Student: The target is an RNHCP domain-containing protein from Syntrophomonadaceae, possibly just one domain of it: MLKPEGVKLSIQCPACKRSSEEYSWTMKTAAMFSIGEDTCPGVLQVMLATLDGEGEYFDGYRMVCPRCHNGVNFDEIQLPAEEEIRAYAEAAGEEYRNLWL

The starting antibody Fv is: VH: EVQLQESGPSLVKPSQTLSLTCSVTGDSITSDQWSWIRKFPGNKLEYMGYISYSGSTNYHPSLKSRISITRDTSKNQYYLQLNSVTTEDTATYYCARGDLDYWGQGTSVTVSS VL: DIVLTQSPATLSVTPGDSVSLSCRASQSVKMLLHWYQQKSHESPRLLIKYASSSESGIPSRFSGSGSGTDFTLSINSVETEDFGMYFCQQDLDGLDTFGGGTKLEIK

Modelled complex:
């Protein structure tokens, strides 16, 4: 089961100002940008890397808003609180945290 | 709760323009993408096109010469105009939010002499 | 010009049967394939997004699978309320297209 159950993490789109759950951002983004098997990291993984001081591995990461369909650079989003991200990551589990699509 | 409601004539004569209104409550039309879909007799669905949050439009290729989707942000409404209709445009017309997660109730339009 | 072909066109079953509905795309739509249910005199209802993600409030007997060109909607133990039309829809290229639908009806 891929989608994290019972937990949500919301990300606000800087263009349309609507919030969507991280899963929806990951699914839409991967559908638009993955060029093959396991070539697009999930949004949670990029957030965790940024919190851990390793965000440079994902420099230039672009996302697609699931509501307005606008492309958004990762550095334009307002990150949720670190505590929220880490609690979500723990609840989502290791397989999801390391998701590449 | 987001609600969409179609309105307009139920009968249009061939060669005339079909004009429909979608009234949106519970959401702002400038914050999402908004679509028109129709269902023909025989249960076939056709995605007609959309207006984006920025006001840009995209239309099904078969309709490009006859369709216009516009909006009035002050009324929170968006509109369908379909020119030069024929009996083949007889359908139930729906408005829907961009992810097609909220639909109007649909309005039946018959094109007949 | 992505064409979605649904099969079968009609599926006649007894409540309690388990069924699979097929949707085949003329070219890859990756994971951007969604499933809708439409009962008589109702508007379409979104069931599944992104091939396999169930929407809130959808009974667990509905599940979706597939990627690329071949997709399946499965209904385990069909209930009387499930009869109606089922449509697949893709939105990869910015203009959505629908499949021709599968009618699920009582045997």
């Amino acid at each position: 089961m891929l989608k994290p159950e019972g937990v949500k993490l919301s990300i606000q789109c800087p263009a349309c100002k609507r919030s969507s759950e991280e899963y929806s951002w990951t699914m839409k983004t991967a559908a638009m940008f993955s060029i093959g098997e396991d070539t697009c990291p999930g949004v949670l993984q990029v957030m965790l890397a940024t919190l851990d001081g390793e965000g440079e591995y994902f420099d230039g990461y672009r996302m697609v808003c699931p509501r307005c369909h606008n492309g958004v650079n990762f550095d334009e989003i307002q990150l949720p609180a670190e505590e929220e991200i880490r609690a979500y990551a723990e609840a989502a589990g290791e397989e999801y945290r390391n998701l590449w699509l | 709760e987001v609600q969409l409601q179609e309105s307009g004539p139920s009968l249009v004569k061939p060669s005339q323009t079909l004009s429909l209104t979608c009234s949106v409550t519970g959401d702002s039309i400038t914050s999402d993408q908004w679509s028109w879909i129709r269902k023909f007799p025989g249960n076939k669905l056709e995605y007609m096109g959309y207006i984006s949050y920025s006001g840009s439009t995209n239309y099904h290729p078969s309709l490009k010469s006859r369709i216009s989707i516009t909006r009035d942000t002050s009324k929170n409404q968006y509109y369908l105009q379909l020119n030069s209709v024929t009996t083949e445009d007889t359908a139930t017309y729906y408005c829907a939010r961009g992810d097609l997660d909220y639909w109007g109730q649909g309005t039946s339009v018959t094109v007949s002499s | 010009d992505i064409v979605l072909t649904q099969s079968p066109a009609t599926l006649s079953v007894t409540p309690g049967d388990s069924v699979s509905l097929s949707c085949r795309a003329s070219q890859s739509v990756k994971m951007l394939l969604h499933w809708y249910q439409q009962k008589s005199h109702e508007s379409p209802r979104l069931l599944i997004k992104y091939a396999s993600s169930s929407e809130s409030g959808i009974p667990s007997r509905f599940s979706g699978s597939g990627s690329g060109t071949d997709f399946t909607l499965s209904i385990n133990s069909v209930e009387t309320e499930d009869f109606g039309m089922y449509f697949c829809q893709q939105d990869l290229d910015g203009l959505d297209t629908f499949g021709g639908g599968t009618k699920l009806e009582i045997k």

Tutor: Every structure and binding effect we discuss is predicted by computation rather than measured.

Student: Numbering each chain sequentially, what does heavy S31V do?

Tutor: Predicted binding is much stronger. In CDR-H1, serine touches target R18, whereas valine lies against both K17 and R18. Those side chains have long hydrocarbon stems, which plausibly suit a small hydrophobic partner. Heavy D32 also settles against target R18 and R67, and heavy Q33 gains a hydrogen bond to the target C68 backbone. This candidate becomes the incumbent.

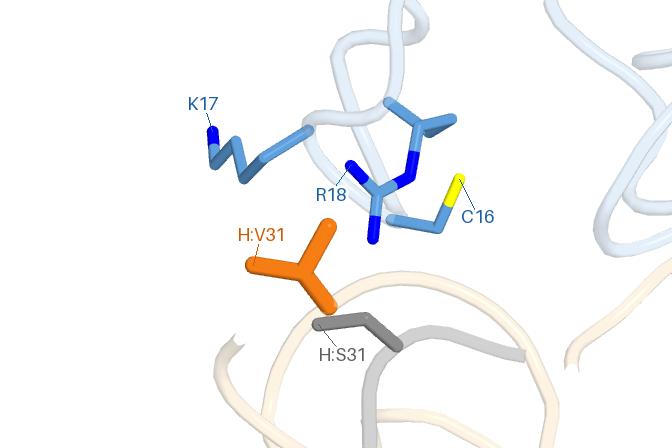
Heavy S31V beside target C16, K17 and R18, with the old side chain gray, the new one orange and the target blue. Here and below, any dashes link polar atoms that lie close in one sampled model; the text counts only contacts that most of the models share.

Student: What about heavy Q33R, in the same loop?

Tutor: The predicted effect is neutral. Glutamine touches target C68 and hydrogen-bonds to its backbone. Arginine instead reaches R67 and H69, bonding to the R67 backbone and to H69. The exchange seems roughly even, and the incumbent stays.

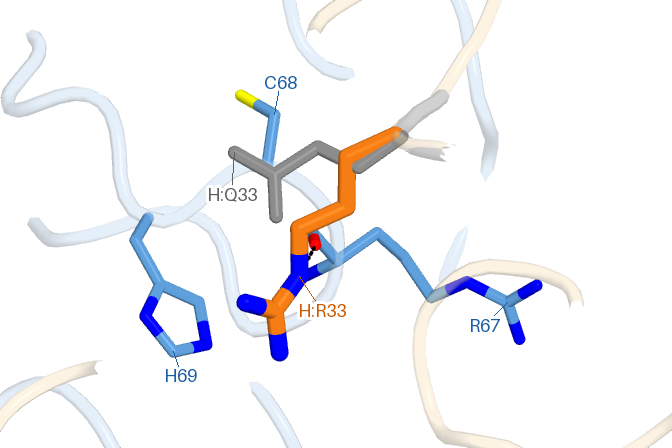
Heavy Q33R with target R67, C68 and H69.

Student: And heavy D101K?

Tutor: That is a poorer predicted binder, so it is dropped. The CDR-H3 aspartate forms a salt bridge with target R67, while lysine finds no lasting partner. The reversal probably costs that attraction and brings positive charge near an arginine.

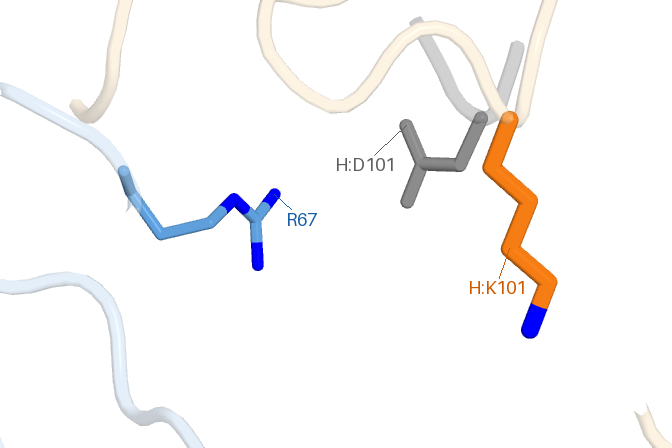
Heavy D101K near target R67.

Student: How does light L92M fare?

Tutor: Predicted binding is essentially unchanged. The CDR-L3 leucine rests on target A31, and methionine rests on M32 instead. One hydrophobic contact with the helix replaces another, and the incumbent keeps its leucine.

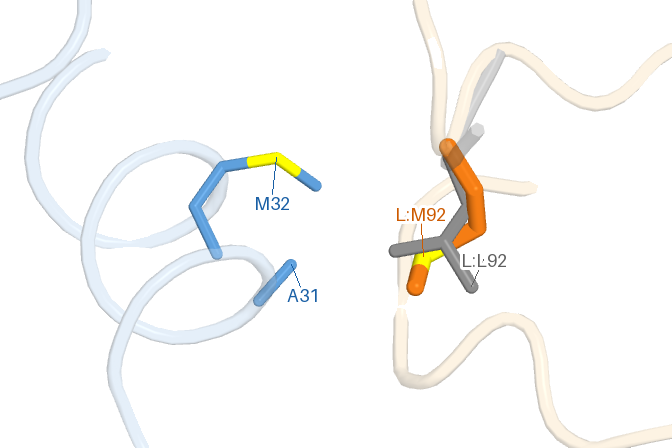
Light L92M with target A31 and M32.

Student: Suppose we combine light D93T, G94T and D96F.

Tutor: The predicted effect is strongly positive. None of the original CDR-L3 residues holds a steady contact. Now T94 and F96 both meet target H69, whose ring can pair well with a methyl group or another ring, while T93 stays unengaged. Elsewhere, heavy Y53 gains a hydrogen bond to target N70 and light L32 reaches target M27, though heavy Q33 loses its hold on C68.

Covering H69 is a likely benefit, and shedding two negative charges may matter, but we cannot divide the credit. The new incumbent carries all three substitutions plus heavy S31V.

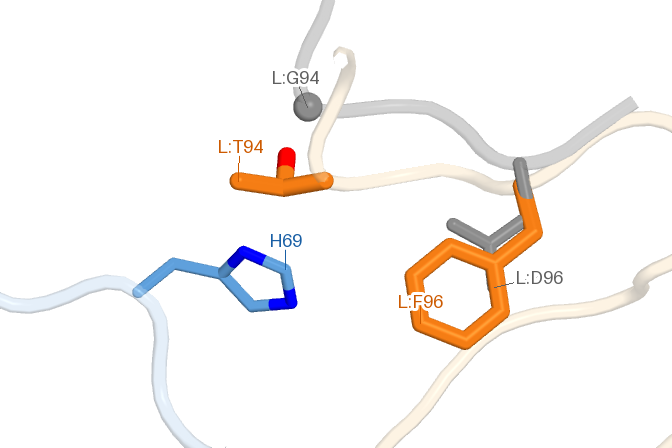
Light G94T and D96F around target H69.

Student: What happens with heavy D27Y, heavy D101N and light D91E?

Tutor: This is a far poorer predicted binder, and it is discarded. In the incumbent, heavy D27 and D101 form salt bridges with target R18 and R67 respectively, and light D91 has a backbone hydrogen bond with target K28. The candidate cannot be placed reliably, so its contacts are unknown. Neutralizing partners of both arginines is a plausible cause, though the longer light E91 could contribute.

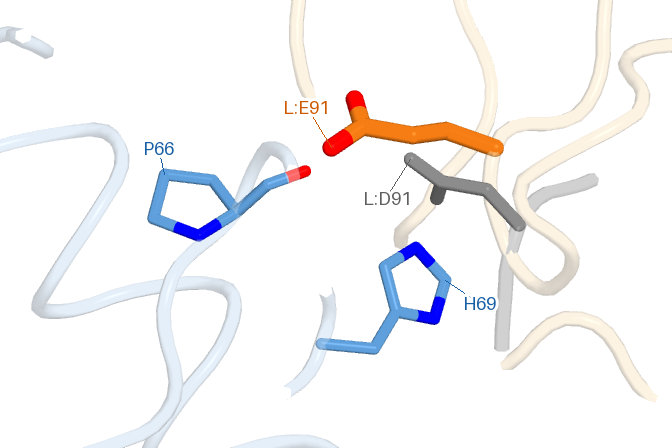
Light D91E with target P66 and H69.

Student: And heavy D27E with light K30V and F96S?

Tutor: Predicted binding is much weaker, so the incumbent stands. Heavy E27 preserves the salt bridge to target R18. In CDR-L1, V30 still touches target A31 but lacks the hydrogen bond K30 makes to its backbone, and light S96 gives up the contact with H69. The heavy Y53 bond to N70 and the light L32 contact with M27 also vanish. The light substitutions look more suspect, but neither is tested alone.

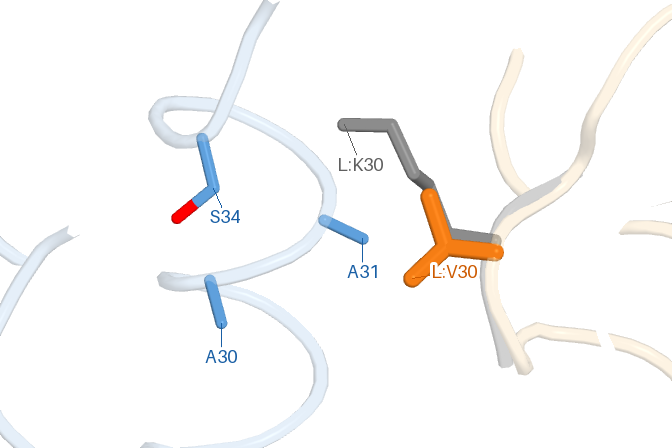
Light K30V beside target A30, A31 and S34.

Student: What comes of heavy G98E, light S53P and light F96Y?

Tutor: The predicted effect is strongly negative, and none is kept. Heavy G98 only grazes target R67, whereas glutamate hydrogen-bonds to H69. Light Y96 keeps the ring contact with H69 and adds a hydrogen bond, and light D91 gains a salt bridge to target K28. Against that, proline in CDR-L2 loses the serine's bond to target K3, and heavy D99 sits less snugly against R67.

These contacts do not clearly explain so large a drop. Replacing a glycine or adding a proline might strain the loops.

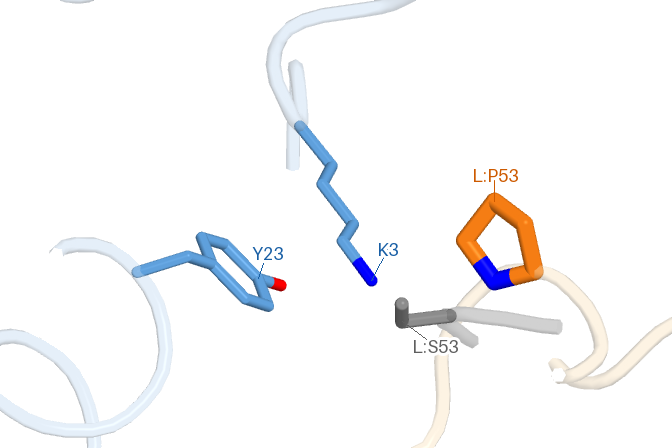
Light S53P with target K3 and Y23.

Student: How about heavy D32P alone?

Tutor: Predicted binding becomes far weaker, and aspartate stays. D32 lies against target R18 and R67, forms salt bridges with both, and shares a backbone-to-backbone hydrogen bond with C16. Proline has neither the charge nor a backbone NH, and it restricts the loop's shape. Any of these could matter, since the candidate has no trustworthy modelled placement.

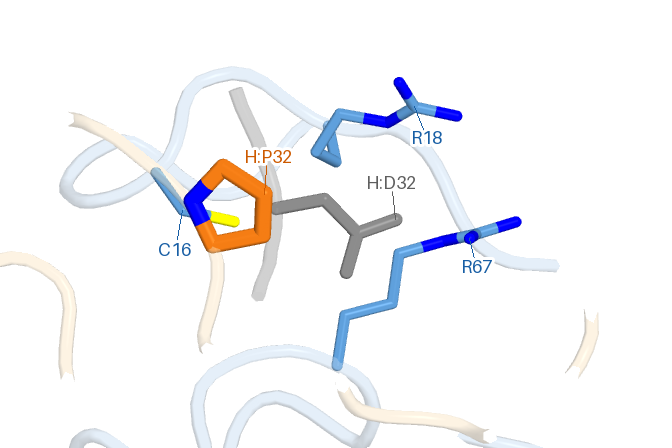
Heavy D32P among target C16, R18 and R67.

Student: What does heavy V31G give?

Tutor: A much poorer predicted binder, so valine remains. Where valine fits against target K17 and R18, glycine merely brushes C16 and R18. Heavy S28 picks up a backbone hydrogen bond with R18, but heavy D99 loses its close fit against R67. Valine outdoes both serine and glycine, which suggests that nonpolar bulk counts here.

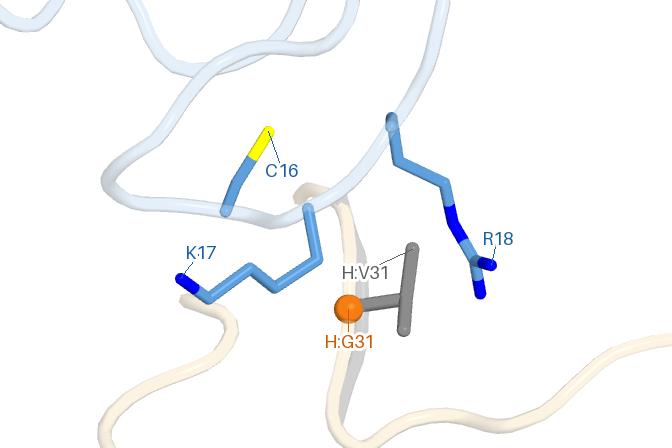
Heavy V31G beside target C16, K17 and R18.

Student: Consider heavy D101S with light Y50F and D91S.

Tutor: The predicted effect is negative and large, leaving the incumbent in place. It has heavy D101 paired with target R67, light D91 bonded to K28, and light Y50, in CDR-L2, lying across Y23, S24 and M27. The candidate removes two acids and the tyrosine hydroxyl, and its position on the target is uncertain. Losing the R67 salt bridge would fit the D101K result, but the other substitutions may share the blame.

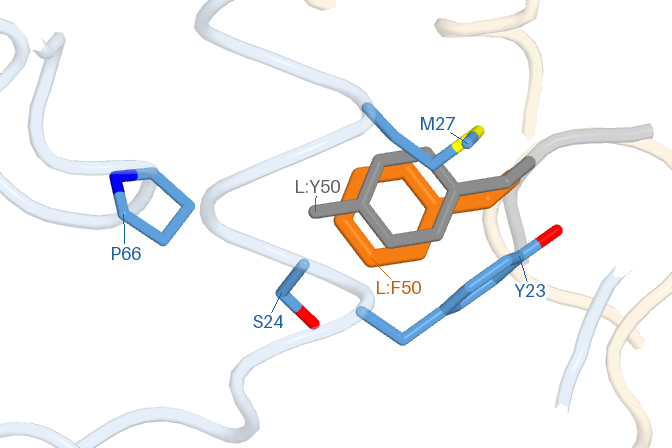
Light Y50F, laid onto the earlier design's pose, with target Y23, S24, M27 and P66.

Student: And light L92W?

Tutor: Predicted binding is weaker, so it is not adopted. In this incumbent, leucine only skims target K28, A31 and M32. Tryptophan presses against A31 and M32, but light L32 loses M27. Since the slimmer methionine is neutral in an earlier incumbent, the large rigid ring may be disturbing the fit along the helix.

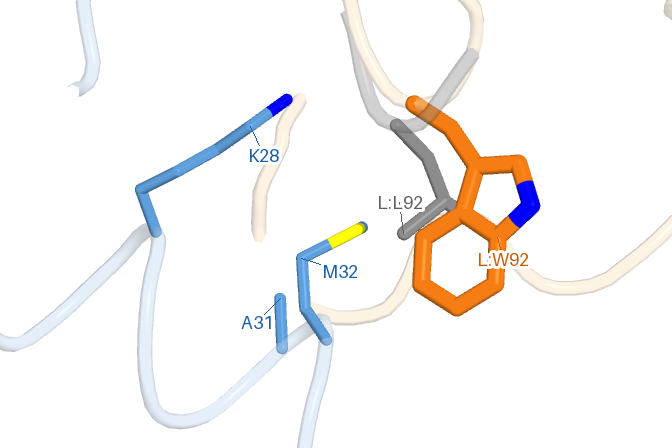
Light L92W with target K28, A31 and M32.

Student: What is the effect of light Y50S?

Tutor: It is a far poorer predicted binder, and tyrosine is retained. Serine still touches target Y23 and M27 and adds a backbone hydrogen bond with Y23, but it loses S24. Light S53 moves against target K3, while heavy D99 loosens against R67. The broad aromatic ring probably covers this helix in a way that a small polar residue cannot.

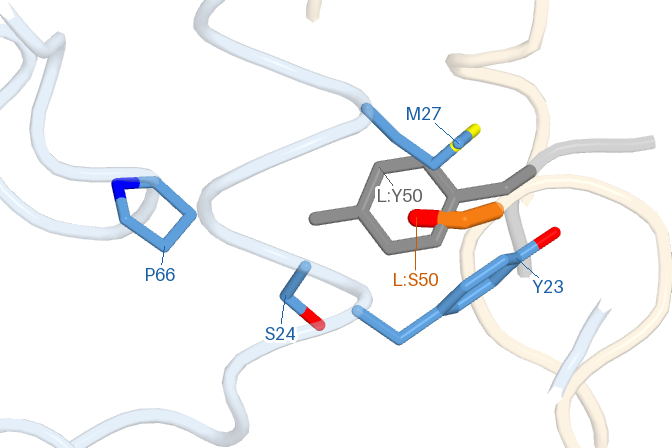
Light Y50S beside target Y23, S24, M27 and P66.

Student: What about heavy D99N with light Y50I and L92F?

Tutor: Predicted binding is much weaker, with no dependable arrangement of the complex, so all three are dropped. Heavy D99 in CDR-H3 nestles against target R67 in a salt bridge, which neutral asparagine cannot form. Isoleucine removes the ring covering Y23, S24 and M27, and phenylalanine adds bulk where leucine lightly meets K28, A31 and M32. Each could hurt, but their effects cannot be separated.

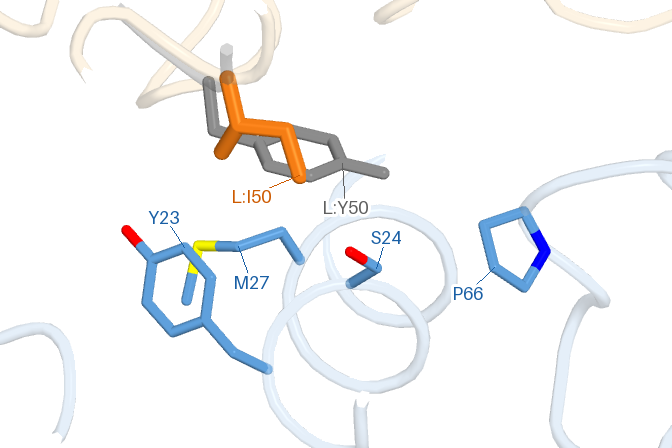
Light Y50I with target Y23, S24, M27 and P66.

Student: And heavy D32E, Q33H and Y53L?

Tutor: The predicted effect is strongly negative, and the incumbent holds. Glutamate keeps the charge of D32 but may be too long to fit between target R18 and R67. Histidine replaces a glutamine that now only skirts R67, C68 and H69. In CDR-H2, leucine removes a tyrosine that covers target A15, C16 and C68 and hydrogen-bonds to N70. Without a credible modelled complex, these explanations remain tentative.

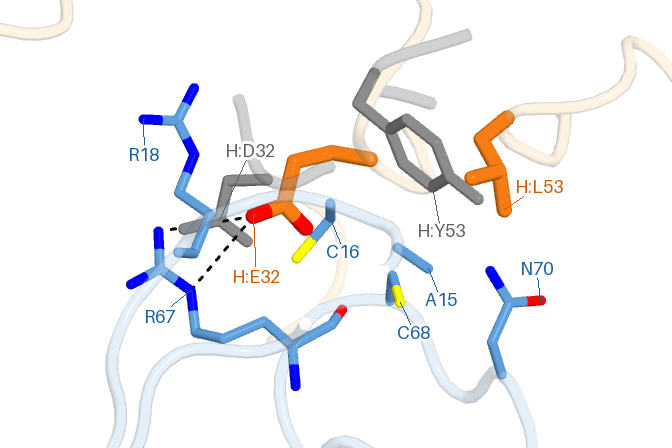
Heavy D32E and Y53L with target A15, C16, R18, R67, C68 and N70.

Student: Which design is best overall?

Tutor: The one with heavy S31V and light D93T, G94T and D96F. Its predicted binding is far stronger than the start's, and its interface is modelled with confidence.

Its sequence is: VH: EVQLQESGPSLVKPSQTLSLTCSVTGDSITVDQWSWIRKFPGNKLEYMGYISYSGSTNYHPSLKSRISITRDTSKNQYYLQLNSVTTEDTATYYCARGDLDYWGQGTSVTVSS VL: DIVLTQSPATLSVTPGDSVSLSCRASQSVKMLLHWYQQKSHESPRLLIKYASSSESGIPSRFSGSGSGTDFTLSINSVETEDFGMYFCQQDLTTLFTFGGGTKLEIK

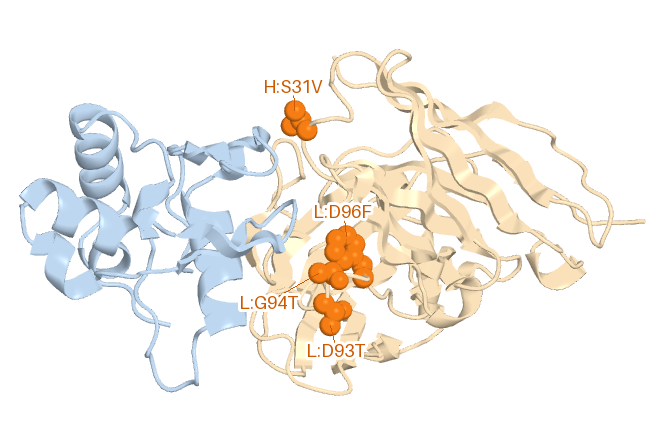
The whole final complex, with the target pale blue, the binder pale orange and side chains that differ from the start as orange spheres.

Student: So what does this target want from a binder?

Tutor: The predictions favor acids around target R18 and R67, supplied by heavy D27, D32, D99 and D101, with a small hydrophobic residue at heavy 31 against K17 and R18. They favor tyrosine at light 50 over the Y23 to M27 stretch of helix, and threonine and phenylalanine at light 94 and 96 against H69. Heavy Y53 near C68 and N70, and light K30, L32, S53 and D91 along the target's helices and K3, complete the interface. Single substitutions support heavy 31, 32 and 101 and light 50, while the case for the others rests on contacts and combined changes.

Heavy 33 and light 92 show some tolerance. The predictions disfavor lysine at heavy 101, proline at heavy 32, shrinking heavy 31 or light 50, and tryptophan at light 92, and an added hydrogen bond is no guarantee of improvement.